# Reading a minibinder interface on a DUF7907 protein

The target is a DUF7907 domain-containing protein from an unclassified Peniophora fungus.

Target sequence: MHTSFKSLAVLAAVASASATSFKLKVHVTDFDLTPSIEGQEVSVESDTGYAFLTQAGSGAVFTDPPNSIDTDATGSTTHIHITPGGTATVPSLNVVTFSDEPGTLGVAFDENTALTYEGGVFTVCPASRLDKDGDNNLVSFKSAGQRTIYGCANVELQEATA

The starting design is a helical minibinder of 79 residues: GLSKEEIMEIVWRLADEIAFKAYKEGEEAEEELKEEFIRKLEEELGVKFSEEDKIYYFALAIGPGSYKLLIKKVIEKVQ

Computed backbone of the complex, before any changes:
Amino acid sequence: MHTSFKSLAVLAAVASASATSFKLKVHVTDFDLTPSIEGQEVSVESDTGYAFLTQAGSGAVFTDPPNSIDTDATGSTTHIHITPGGTATVPSLNVVTFSDEPGTLGVAFDENTALTYEGGVFTVCPASRLDKDGDNNLVSFKSAGQRTIYGCANVELQEATA
Amino acid sequence: GLSKEEIMEIVWRLADEIAFKAYKEGEEAEEELKEEFIRKLEEELGVKFSEEDKIYYFALAIGPGSYKLLIKKVIEKVQ
């Protein structure tokens, strides 16, 4: 079911395959926060489009169009943006965002239902660690080999039933 | 003394700070950044490191994926 994205050779987009609806649930793999974020769910800030964590049961619903992630959580369809950056060792402070611009491709679930992108690692940081306003824990991303920003957690974003 | 958790917090925070400064300031500031990093680390831990260890710890702080090894090595040295 979560492998709803199939062949990419079809030039005529076929509406016959329904996008699978799911939530993204956090599993901490390293450096948990206090209080723990284990089992929290991803949602989207209406004003900024920032992906952030909210309580289990309160997360946004996402869909998996070919090779990417969408949501209607803010009232219209928006698309995931993952923007790697920084150096070989130091990640950018970029937040995973949702907007109406064409989304990041290559975002898919692996065989263990964890969201993947380019072999990197999703992280969750208090907003201040990413130089952002507010008190939310925001979803960020680091490329393989980059350090975890102090005060952030490494996580998997697990496909969960909506 | 300091617990393992306290040492880890100190090392992680200081290494993170210096790695971001090294990213922003570049290779030309490296000796000044090393001196800053080691001074702060020694002050917060209440120890003095050999010159060999100072060089090694700074390299781990700014190197790719090596800050976890730094935490481990400093805990071993201090405790």

The site consists mostly of target loops, one running from T87 to L93 and another from G145 to C152, with D30 and F31 alongside. The binder meets it with helix 1, the end of helix 3, the following loop and the start of helix 4.

All structures and outcomes here are predicted, not measured. Each step edits the template, meaning the best design so far. Edited positions belong to the binder, and their partners are marked as the target's.

## 1. A15V

A15, in helix 1, only grazes target R147. The A15V mutant looks like a large improvement in the prediction and becomes the template.

Valine also just grazes that arginine, but nearby contacts shift. Binder D16 now packs against target R147 instead of I149, binder Y23 moves from target T87 to V90, and binder A19 loses its packing on target R147. The extra bulk may settle helix 1 into a better position.

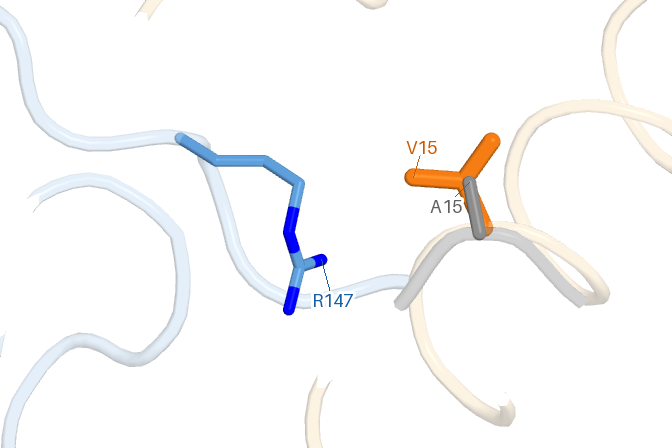
A15V beside target R147, with the old side chain gray, the new one orange and target residues blue. Only one of the repeated predictions is pictured each time, with dashes for its possible hydrogen bonds; the text follows the consensus of the predictions, so the two can differ.

## 2. E9R+F20L+Y67A

In helix 1, E9 hydrogen-bonds to target Y150 and F20 rests on target V90 and L93. Y67, in helix 4, lies against target F31, R147 and T148, hydrogen-bonding to the threonine's backbone and side chain. In simulations, this variant is predicted to bind far less favorably than the template.

No reliable pose emerges. Removing the well-connected tyrosine is a plausible cause, though the edits cannot be separated.

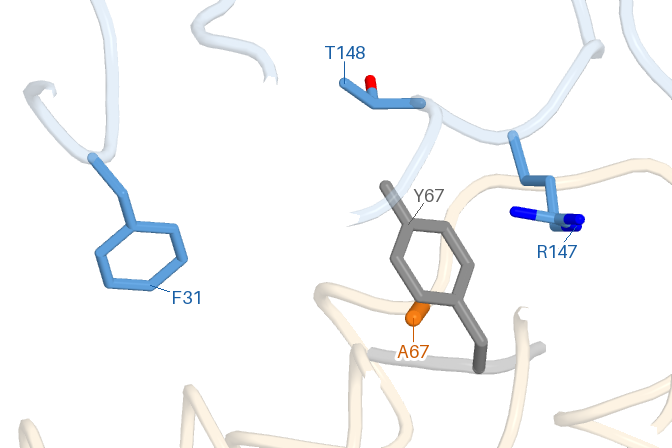
Y67A with target F31, R147 and T148.

## 3. R13F+Y67V+K68N

Alongside Y67, this step changes R13, which leans on target Y150, and K68, which forms a salt bridge with target D30 and touches F31. When these edits enter the template, predicted binding is greatly weakened.

The binder cannot be placed with confidence, perhaps because helix 4 gives up a ring and a charge together.

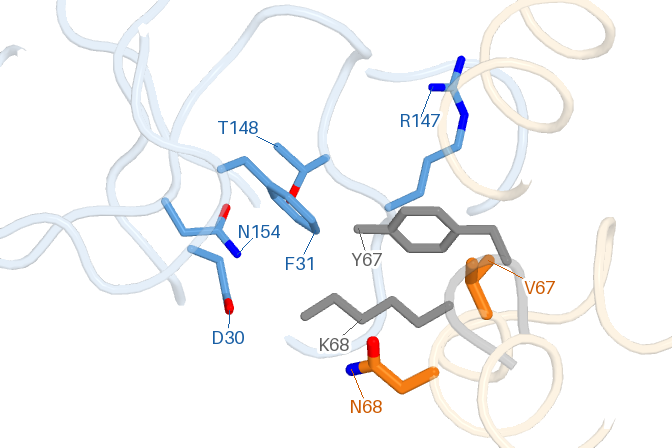
Y67V+K68N with target D30, F31, R147 and T148.

## 4. Y67E

Here the tyrosine spanning target F31, R147 and T148 changes alone. Should the binder carry Y67E, its affinity is expected to fall sharply.

Glutamate still reaches target R147 and the T148 backbone, but loses the packing on F31 and T148 and the side-chain hydrogen bond. A flexible acid seems a poor substitute for a broad ring.

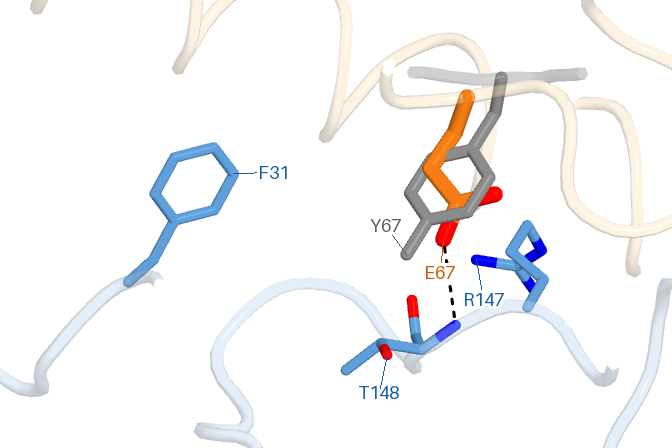
Y67E with target F31, R147 and T148.

## 5. D16Q

D16, in helix 1, forms a salt bridge with target R147, hydrogen-bonds to the target Y150 backbone and packs against both residues. As modelled, D16Q looks like a major setback.

There is no dependable pose. Glutamine is neutral and longer, so it cannot keep the salt bridge and probably fits the backbone bond poorly.

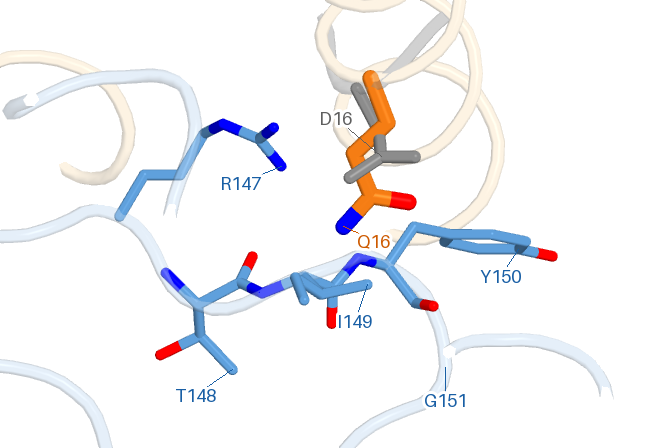
D16Q laid onto the template's pose, with target R147 through G151.

## 6. W12R+F20E+P64Y

W12, in helix 1, nestles against target F31 and T148 through G151 and hydrogen-bonds to the T148 backbone. Binder F20 covers target V90 and L93, while loop residue P64 brushes target A88. The simulated variant is expected to bind much less favorably than the template.

Its placement is uncertain. Putting charges where two aromatic groups cover largely nonpolar surface is probably costly.

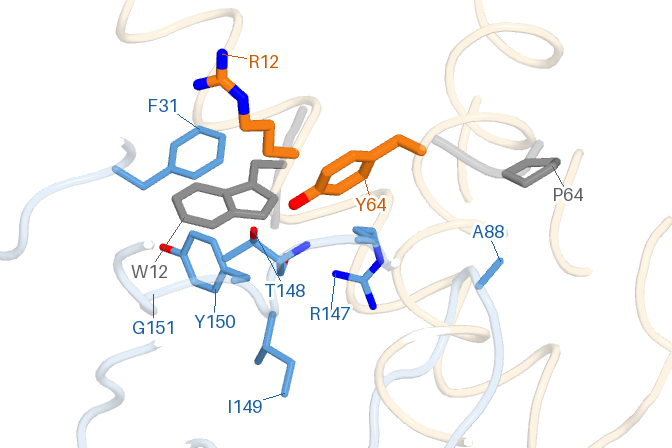
W12R+P64Y laid onto the template's pose, with target F31, A88 and R147 through G151.

## 7. W12R+G63Y+Y67D

W12 and Y67 both touch target F31 and T148, and loop residue G63 skims target T89. With these edits introduced, computed binding is far weaker.

R12 touches target F31 and Y150 and bonds to the I149 and C152 backbones. Binder Y63 finds no steady partner, and D67 keeps only target R147. The binder loop gains contacts with target A88 and G145, but these apparently cannot replace those of the two lost aromatics.

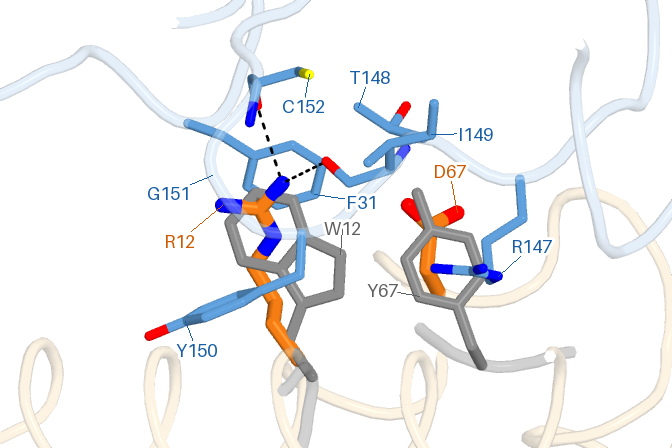
W12R+Y67D with target F31 and R147 through C152.

## 8. Y67F

This edit removes only the hydroxyl of Y67, the residue that hydrogen-bonds to target T148 from helix 4. With Y67F, affinity is predicted to fall, though less steeply than with Y67E.

Phenylalanine packs only against target R147. The hydroxyl may both supply the hydrogen bonds and hold the ring against target F31.

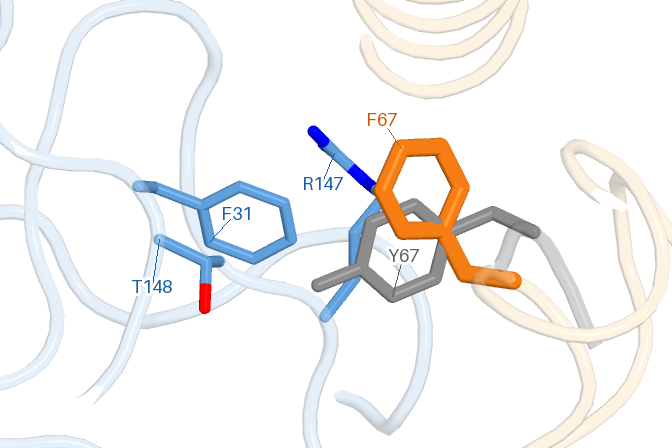
Y67F with target F31, R147 and T148.

## 9. W12R+P64Y+K68R

W12 lies along the target's T148 to G151 stretch, P64 sits lightly by target A88, and K68 pairs with target D30. This mutant looks like a long step backward in the prediction.

No trustworthy pose results. W12R is the natural suspect, since every variant carrying it fares badly, but it is not isolated here.

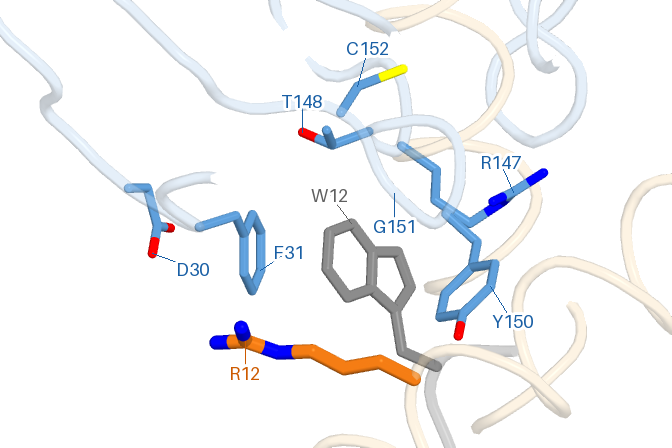
W12R laid onto the template's pose, with target residues including F31, T148 and Y150.

## 10. E9D+Y23E+I62L

E9 packs against and hydrogen-bonds to target Y150, Y23 rests on target V90, and I62, in helix 3, grazes target T89. In simulations, this variant is predicted to bind more favorably, and all three edits join the template.

Each new residue keeps its predecessor's contacts, while binder W12 loses its packing on target G151. The contacts do not explain the gain, and no single edit can claim it.

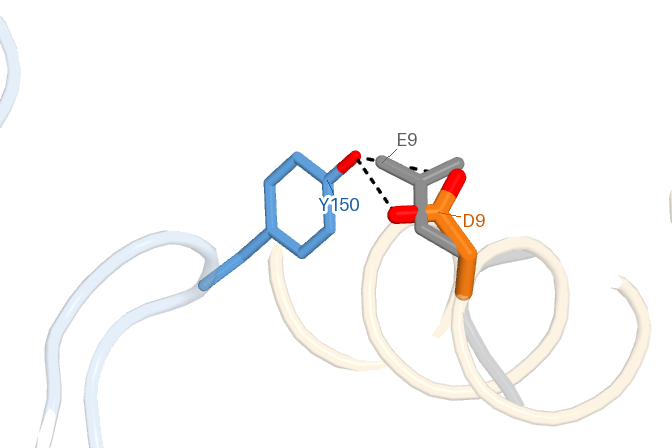
E9D with target Y150.

## 11. R13K+D16L+A19S

Along helix 1, R13 touches target Y150, D16 holds target R147 and Y150, and A19 brushes target T89, V90 and R147. When these edits are introduced, modelled binding is severely weakened.

The pose is unresolved. Leucine cannot make aspartate's polar contacts, and D16Q suggests that losing the aspartate could be enough.

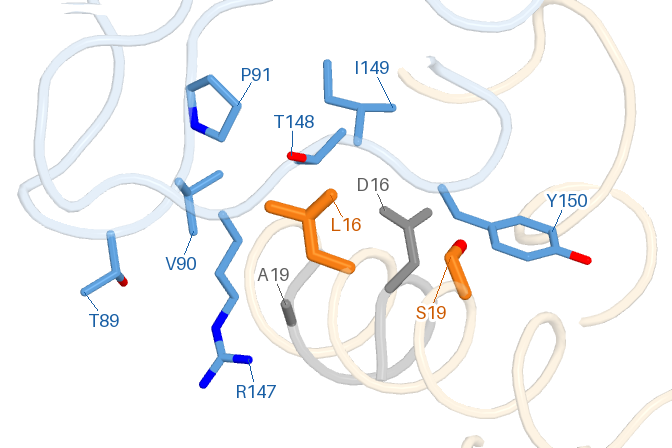
D16L+A19S with target T89, V90, R147 and Y150.

## 12. W12M

W12 now packs against target F31, T148, I149 and Y150 and bonds to the T148 backbone. Should the binder carry W12M, its computed affinity drops steeply.

Methionine retains only target F31 and Y150. Hydrophobicity alone seems insufficient without the indole's broad face and NH donor.

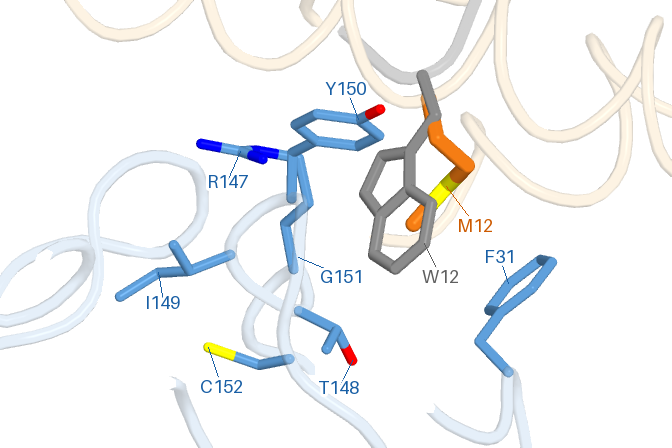
W12M with target F31 and R147 through C152.

## 13. E23R

E23, in helix 1, lies against target V90. The E23R mutant looks like a step backward in the model.

Arginine touches the same valine, so the contacts leave the loss unexplained. A positive charge may be less welcome at a site that includes target R147.

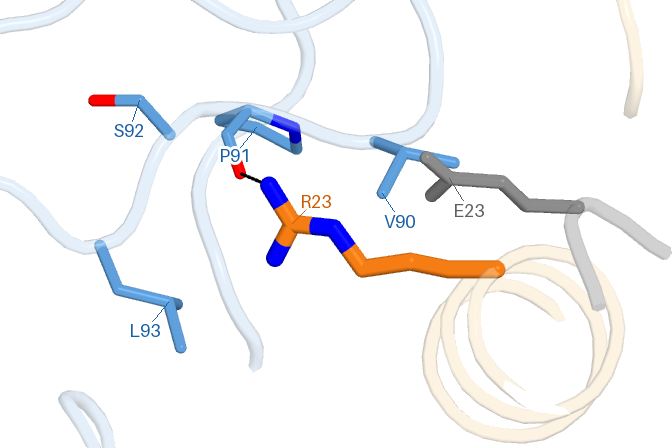
E23R with target V90 through L93.

## 14. D9V+R13V+P64T

D9 and R13 both pack against target Y150, with D9 adding a hydrogen bond, and P64 lightly touches both target loops. In simulations, this variant is predicted to bind far less favorably than the template.

No convincing pose is found. Two valines may cradle the target tyrosine poorly, and losing proline may loosen the binder loop.

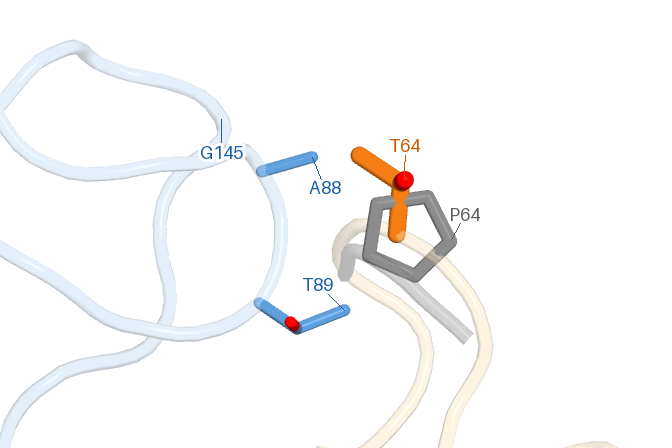
P64T with target A88, T89 and G145.

## 15. F20A+Y67P+K68R

F20 covers target V90 and L93, Y67 engages target F31, R147 and T148, and K68 pairs with target D30. Introducing these edits greatly weakens predicted binding.

Again the placement is unreliable. Proline removes the tyrosine's ring and hydroxyl and may distort helix 4, while alanine offers little to the nonpolar patch.

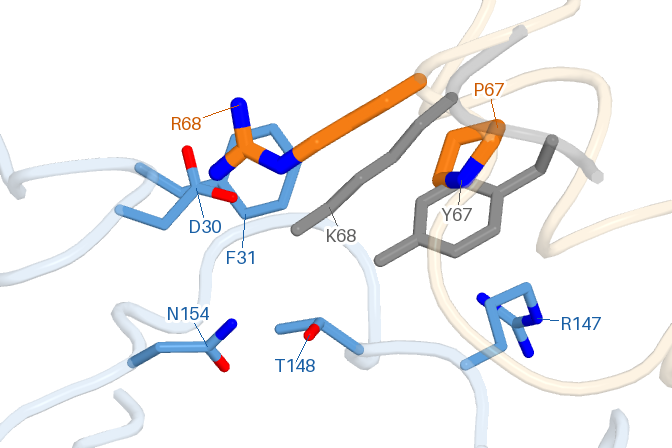
Y67P+K68R laid onto the template's pose, with target D30, F31, R147 and T148.

## 16. K68R

The lysine that pairs with target D30 and touches F31 now changes alone. With K68R, affinity is expected to hold about steady, and the template keeps lysine.

Arginine preserves both contacts, so either long, positive side chain seems to serve. The losses in steps 9 and 15 therefore probably come from the accompanying edits.

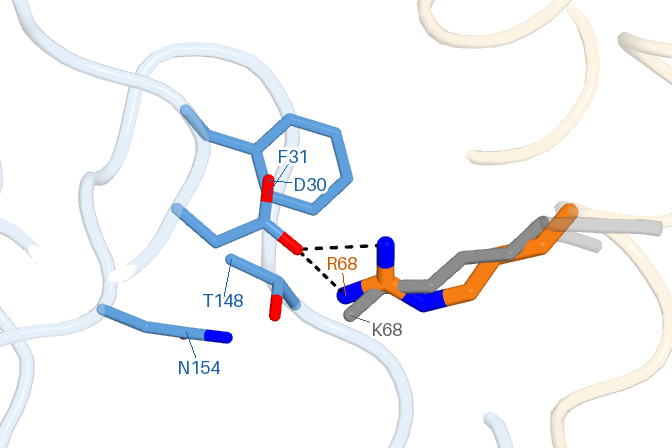
K68R with target D30, F31, T148 and N154.

## 17. G65S

G65, in the loop before helix 4, makes only glancing contact with target G145. G65S looks like an improvement in the prediction and is carried forward.

Serine's contact is just as light, but binder P64 now packs against target T89. Replacing flexible glycine may steady the loop.

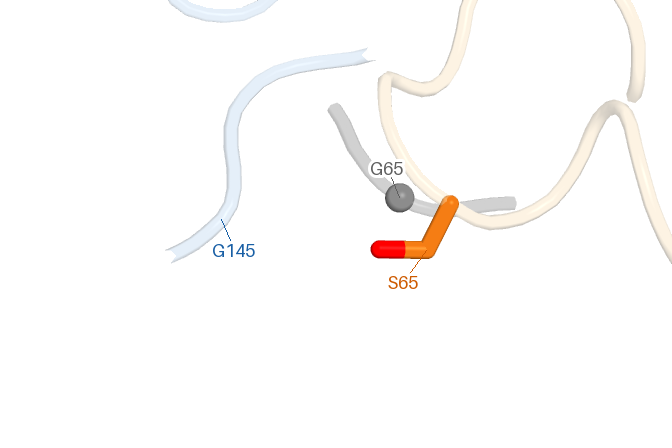
G65S with target G145.

## The final design and what the target wants

The best design is the step 17 variant, E9D+A15V+Y23E+I62L+G65S relative to the start. It is predicted to bind far better than the starting design, with a confidently modelled interface.

Final sequence: GLSKEEIMDIVWRLVDEIAFKAEKEGEEAEEELKEEFIRKLEEELGVKFSEEDKIYYFALALGPSSYKLLIKKVIEKVQ

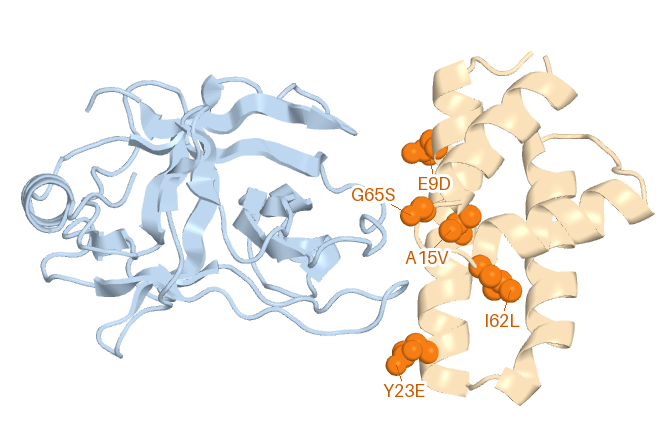
The final complex, with the target pale blue, the binder pale orange and side chains that differ from the start as orange spheres.

The predictions favor three binder anchors on the target's R147 to Y150 stretch. Tryptophan at 12 and tyrosine at 67 each combine a ring against target F31 with a hydrogen bond to the target T148 backbone. Aspartate at 16 pairs with target R147 and bonds to the target Y150 backbone.

Around them, lysine or arginine at 68 suits target D30. The best design also keeps D9 and R13 on target Y150 and a hydrophobic F20 on target V90 and L93, though none of these positions is tested alone.

The predicted gains leave the anchors intact and mostly involve lightly contacting positions: valine at 15, serine at 65, and E9D+Y23E+I62L as a group. The predictions argue against arginine at 23, neutralizing position 16, or removing the ring or hydrogen-bond donor at 12 or 67.